The target was the DUF4279 domain-containing protein from Pseudomonas gingeri.

Target sequence: MNSYTFSVSLRFSGPDFDPRTVADYLELEPKWVHEKGLPRVSPSGKILGGTYEESYCSFPLCKKRDGNLYEFLLTELNKIKHHSEKIIKHTSLGNSVEFFIGWYGSGNIGETFKSDLMSRLGELNIDLSLDIYQI

Starting binder sequence: MTLKEKIFAGLEKHKAELKKVARQFKKVKKKSKRGKELQKQIKEQIDIIDILLLEAIEKGVRVENEEYLDLAEKVLKEVREKN

Every structure and outcome described here came from a model's predictions, and none from an experiment.

## Variant 1: E64T

When E64T was introduced, predicted binding held about steady. In the loop before the binder's third helix, E64 had rested against target F100 and Y133 and hydrogen-bonded to target Y104. The shorter threonine gave up F100 and Y104 but stayed against Y133, touched target G102 and formed hydrogen bonds with target D131. The gains and losses apparently balanced, and the starting design remained the incumbent.

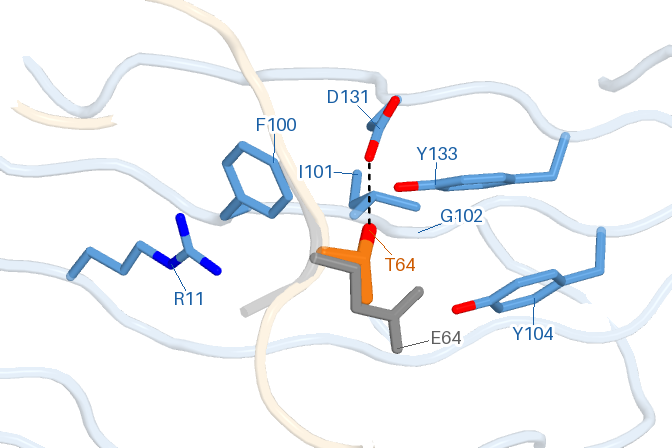
E64T is shown with the old side chain in gray, the new one in orange and target residues, including F100, Y104, D131 and Y133, in blue. Each close-up shows one of several predicted models, with close polar atoms joined by dashes; some don't hold up in repeat predictions, and the text doesn't count them.

## Variant 2: E64Q

The replacement E64Q made the binder bind the target better in the prediction. Glutamine kept the contacts with target F100 and Y133, and exchanged the hydrogen bonds to target Y104 and the Y133 backbone contact for a hydrogen bond to target D131. A neutral side chain plausibly suited that acidic neighbor better than glutamate did. Threonine had been neutral too, but glutamine also had the length to reach F100. This variant became the incumbent.

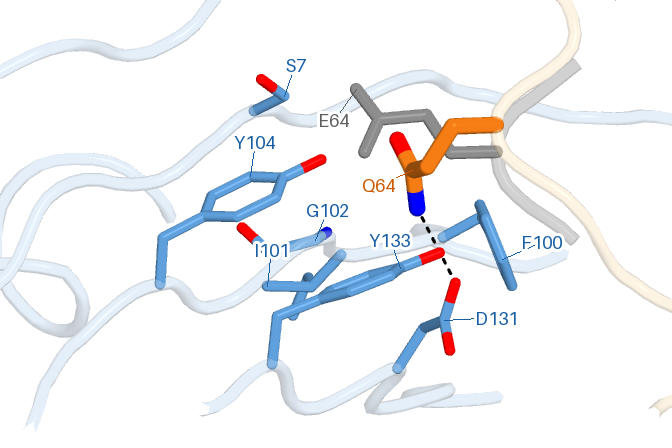
E64Q is shown near target F100, Y104, D131 and Y133.

## Variant 3: I51E

I51E was expected to leave the binder holding the target about as tightly as the incumbent did. In the second helix, I51 had only grazed target L48. Glutamate lay against that leucine and added a salt bridge to target K46. Exposed ion pairs often yield little, because both charges are already well solvated by water, and that may have applied here. The replacement was not kept.

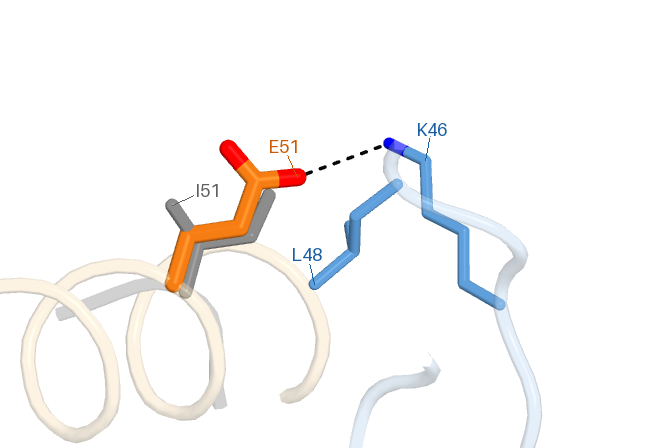
I51E is shown beside target K46 and L48.

## Variant 4: I57R and E66D

Per the model, binding after I57R and E66D moved downward relative to the incumbent. In the second helix, arginine retained the isoleucine's contacts with target W32, H34 and Y56 and added a hydrogen bond to H34. In the third helix, aspartate still touched target K31 but lost the salt bridge that E66 had made with target R11. Binder R62 also lost its close packing with target E98.

A shortened acid and a charge placed among aromatic rings were both plausible costs, but the pairing left their effects inseparable. Neither was kept.

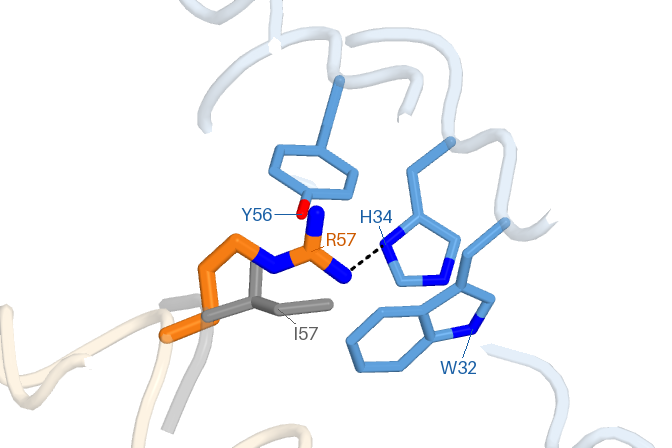
I57R is shown against target W32, H34 and Y56.

## Variant 5: E58D

With E58D in place, the model gave looser binding. Aspartate preserved this second-helix position's salt bridge with target R40, but binder L54 lost contact with target Y52. Holding the same ion pair with a shorter side chain may have shifted the helix, and aspartate is also less favorable in helices than glutamate. The incumbent kept E58.

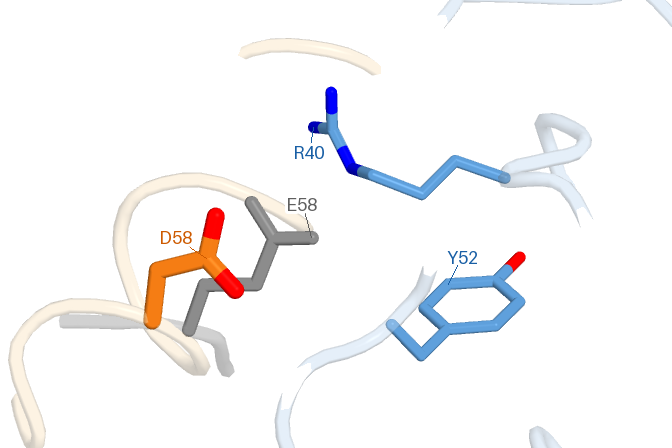
E58D is shown with target R40 and Y52.

## Variant 6: E66K and D70T

Together, E66K and D70T made predicted binding far worse. The model could not place this variant reliably, so its contacts were unknown. In the incumbent, E66 paired with target R11, while D70, one helical turn away, paired with target K31 and K63. Reversing one charge and removing the other probably spoiled the match between the acidic third helix and this basic patch. Both replacements were discarded.

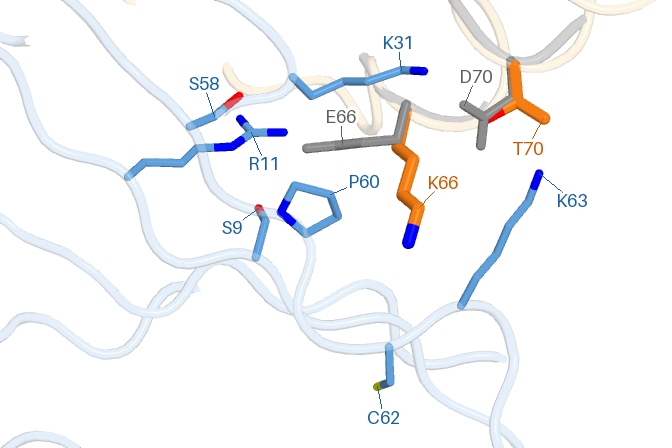
E66K and D70T are laid onto the incumbent's pose, near target R11, K31 and K63.

## Variant 7: N65Y

N65Y was predicted to leave the binder gripping the target less tightly. At the start of the third helix, N65 had hydrogen-bonded to target Y56. Tyrosine kept such a bond and pressed against target R11, Y56 and S58. However, binder I57 lost contact with target H34, and binder Q64 lost its hydrogen bond to target D131. The ring seemed to gain its contacts by displacing its neighbors, and N65 was retained.

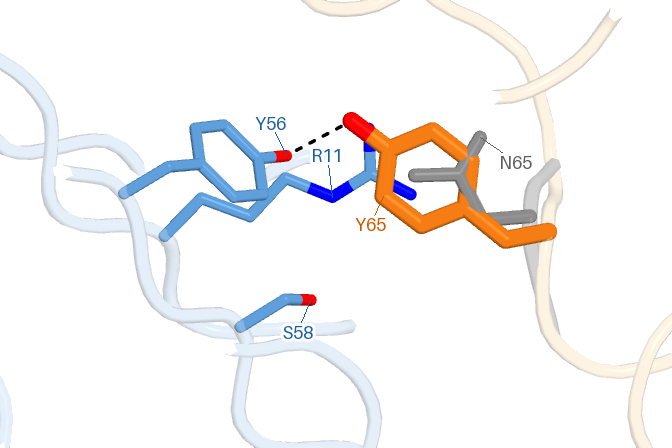
N65Y is shown among target R11, Y56 and S58.

## Variant 8: L53F

After L53F, computed binding fell below that of the incumbent. Phenylalanine lay against target W32, as this second-helix leucine had, and found no new partner. Hydrogen bonding to the target loop around S42 and S44 passed from binder D50 to binder D47, and binder Q64 lost its bond to target D131. The larger ring probably nudged the helix out of its former seat. L53 stayed.

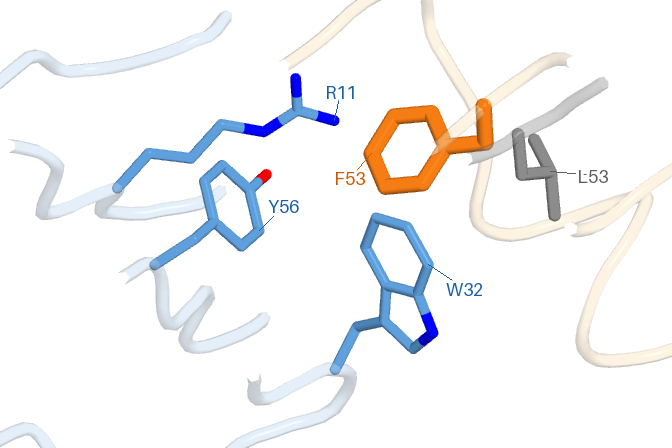
L53F is shown with target W32, R11 and Y56.

## Variant 9: L54F and E66R

Introducing L54F and E66R gave much looser predicted binding, and no trustworthy arrangement of the complex emerged. In the incumbent, L54 of the second helix sat against target W32 and Y52, where a larger ring might have been crowded. E66R put a positive charge where an acid had paired with target R11. Repulsion would fit the result of variant 6, though neither variant changed position 66 alone. The incumbent stood.

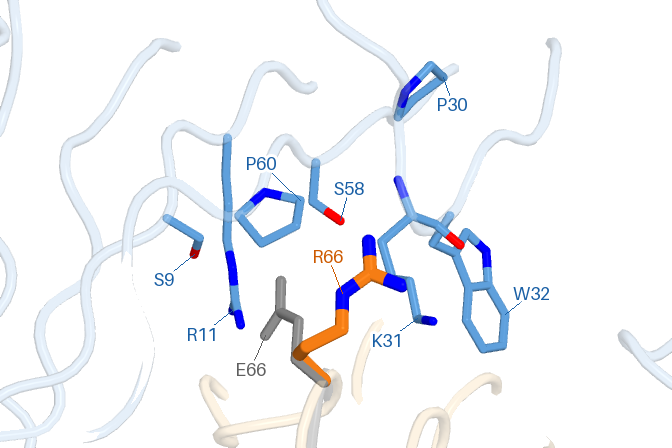
E66R is laid onto the incumbent's pose, near target R11, K31 and S58.

## Variant 10: F8N

F8N made no appreciable difference to how well the binder was predicted to bind. F8, in the first helix, had leaned on target Y133, whereas asparagine made no lasting contact with the target. Binder D47 gained a contact with target K46. Either that compensated or the aromatic contact had contributed little. The replacement was not adopted.

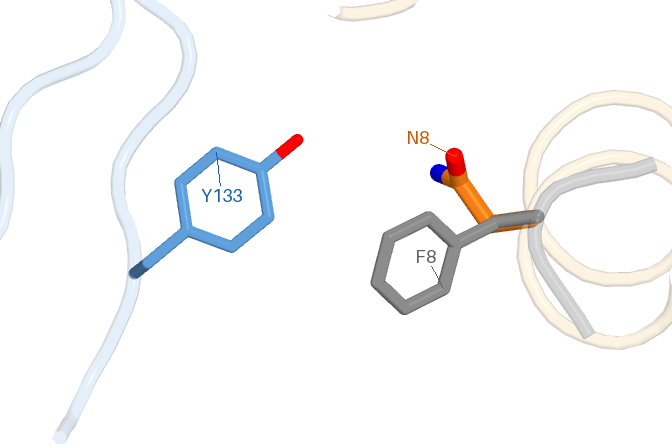
F8N is shown near target Y133.

## Variant 11: V63R

V63R left the modelled binder holding the target far less tightly. Arginine kept this loop position's backbone hydrogen bond to target R11, formed a salt bridge with target D131 and lay against target Y133. Those partners had belonged to binder K4 and F8, and both lost them. Binder D50 also lost its bond to the backbone of target S44, although binder Q64 and E66 gained contacts.

The arginine appeared to compete with the binder's own first helix. Since F8N had been tolerated, the lost F8 contact alone was an unlikely explanation. V63 was retained.

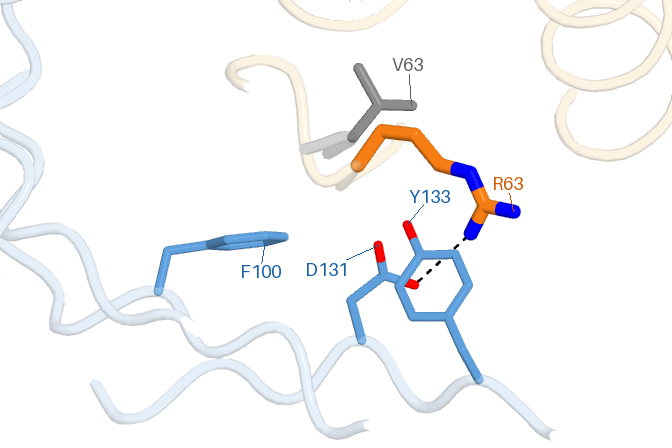
V63R is shown with target F100, D131 and Y133.

## Variant 12: Q64A and E66R

According to the model, binding after Q64A and E66R dropped steeply, and the binder's position on the target could not be established. Alanine lacked the length and the amide with which Q64 had reached target F100 and D131. Arginine again removed the acidic partner of target R11. Every variant with a positive residue at binder position 66 had now fared very poorly, which implicated that charge without isolating it. Neither replacement was kept.

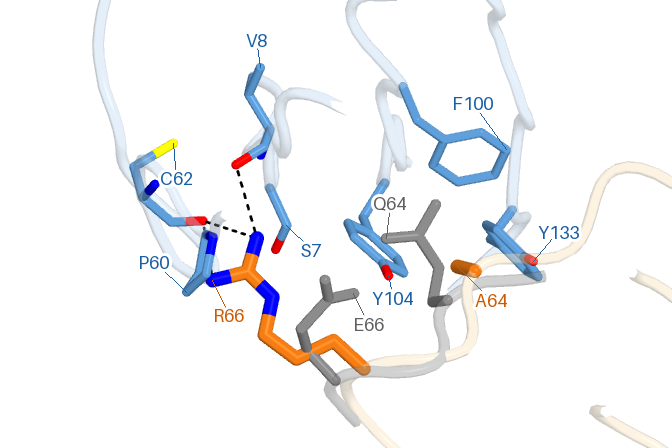
Q64A and E66R are shown with target residues including P60, F100, Y104 and Y133.

## Variant 13: L54W and D70W

When L54W and D70W were introduced, the prediction was far looser binding. W54 touched target H34 and Y52 but lost the leucine's contact with target W32. W70 lay against target P60 and K63, at the price of the aspartate's salt bridges to target K31 and K63. Binder K4 also parted from target D131, and binder D50 lost its hydrogen bonds to target S44.

These scattered changes suggested that the bulky rings had shifted the binder, and that new surface contact was a poor substitute for charge pairing. Both were dropped.

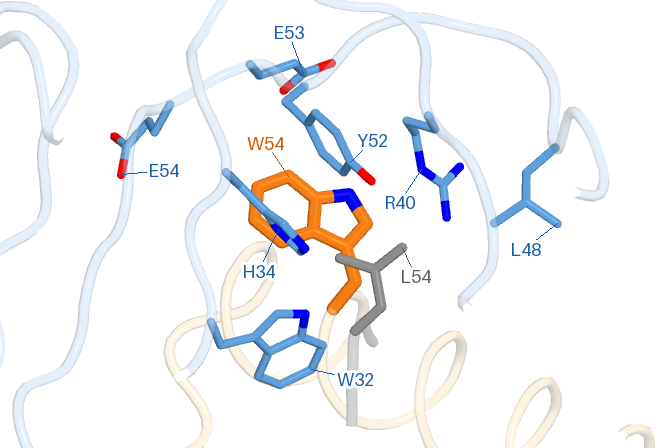
L54W is shown near target W32, H34 and Y52.

## Variant 14: D50E

D50E made the binder engage the target better, as modelled. From the second helix, D50 had touched target S42 and P43 and hydrogen-bonded to the side chain and backbone of target S44. Glutamate kept all of this, added a hydrogen bond to S42 and fitted closely against S44. Binder I51 also settled against target L48.

The extra methylene probably let the carboxylate reach the loop's hydrogen-bond donors more comfortably. This variant, carrying E64Q and D50E, became the incumbent.

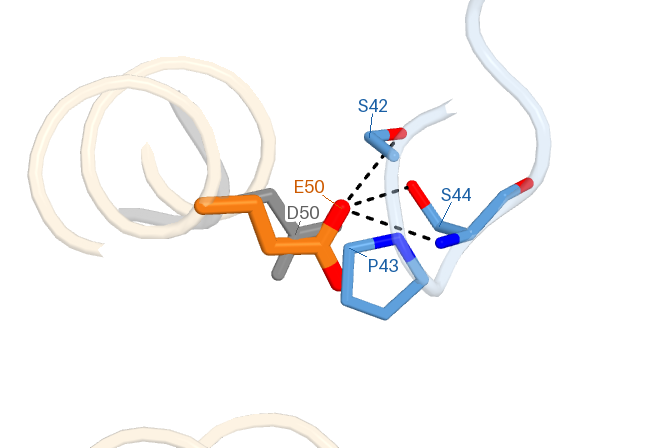
D50E is shown beside target S42, P43 and S44.

## Variant 15: N65F and L69Y

N65F with L69Y was expected to leave the binder attached far less tightly. In the third helix, F65 spread across target R11, K31, W32, Y56 and S58 but could not make the asparagine's hydrogen bond to Y56. Y69 kept the leucine's contacts with target K31 and W32 and lost target P43. Binder E50 lost its hold on target S42 and its bond to the S44 backbone.

As with N65Y, added bulk seemed to disturb contacts elsewhere, although each ring's share was unknown. The incumbent was unchanged.

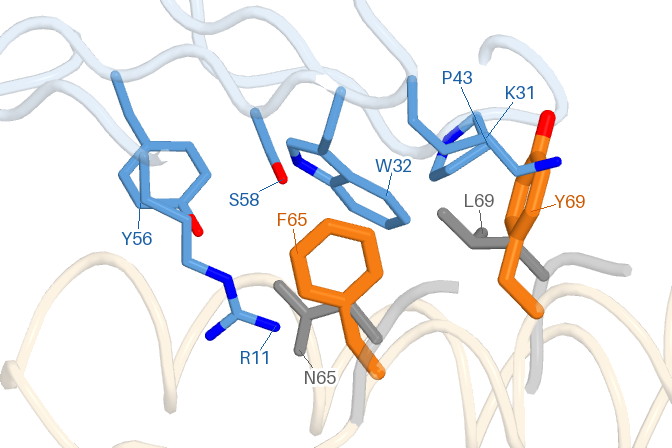
N65F and L69Y are shown with target R11, K31, W32, P43, Y56 and S58.

## Variant 16: A16K

In the model, binding after A16K moved neither up nor down to any clear degree. Neither alanine nor lysine at this first-helix position made a persistent contact with the target, so the new charge presumably had little to act on. It was not carried forward.

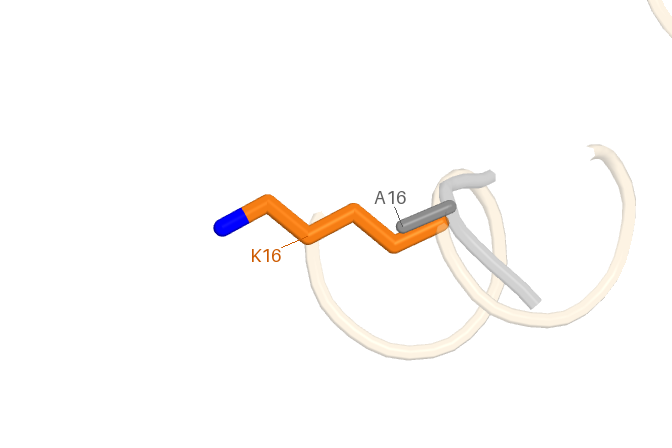
A16K is shown with no target residue close enough to be drawn.

## Variant 17: I51E and L76Q

Introducing I51E and L76Q gave tighter predicted binding. E51 again formed a salt bridge with target K46 while touching target L48. In the third helix, L76 had had no stable partner on the target, but glutamine hydrogen-bonded to target S44. Binder E50 lost its close packing with target S42 while keeping its hydrogen bonds.

Because I51E alone had changed little, Q76 was a plausible source of the gain. That test had preceded D50E, however, and L76Q was never tried alone, so the credit stayed with the pair. Both were kept.

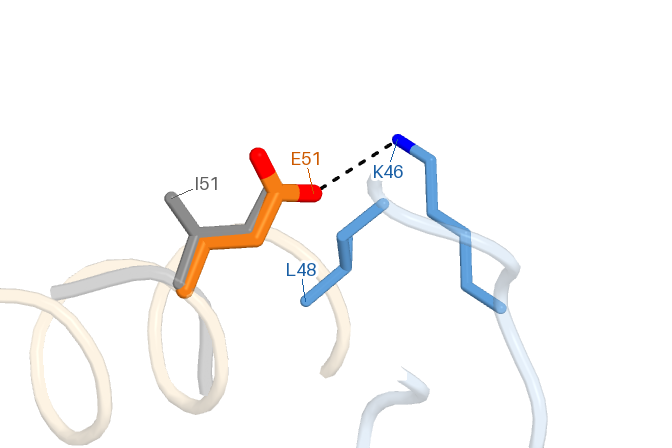
I51E is shown alongside target K46 and L48.

## The resulting design

Variant 17 was the best design overall, carrying D50E, I51E, E64Q and L76Q. It was predicted to bind far better than the starting design, and its interface was modelled with confidence.

Final binder sequence: MTLKEKIFAGLEKHKAELKKVARQFKKVKKKSKRGKELQKQIKEQIDIIEELLLEAIEKGVRVQNEEYLDLAEKVQKEVREKN

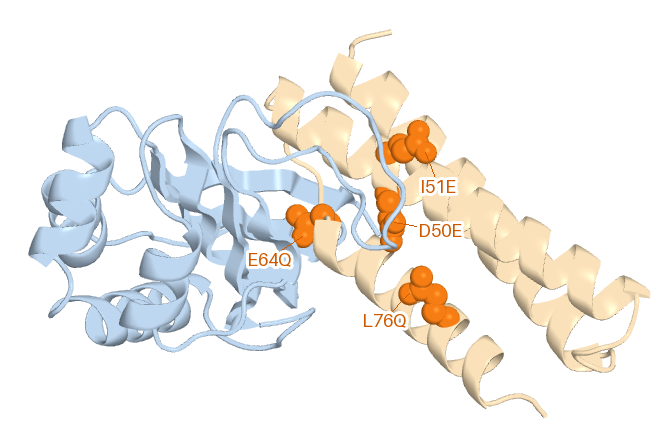
The final complex is shown with the target in pale blue, the binder in pale orange and the side chains that differ from the start as orange spheres.

The predictions favored a binder whose acids met the target's basic residues: E66 at target R11, D70 at target K31 and K63, and a full-length glutamate at position 58 for target R40. Binder E73 also paired with target K31, though it was never varied. Around the target's aromatic W32, Y52 and Y56, they favored the aliphatic L53, L54, I57 and L69, with a small polar N65 nearby, although only positions 53 and 65 were tested singly.

The predicted gains came from long polar side chains. Binder Q64 suited target F100, Y133 and D131, and binder E50 suited the target loop from S42 to S44. Binder E51 and Q76, as a pair, added contacts to target K46 and S44. Binder positions 8 and 16 tolerated the replacements tried.

The predictions argued against a positive charge at binder position 66, an arginine at 63, shortening the acid at 58, and larger aromatic rings at 53, 54, 65, 69 or 70, with some of that evidence coming only from paired replacements. On this target, a new contact tended to help only when the surrounding interface stayed in place.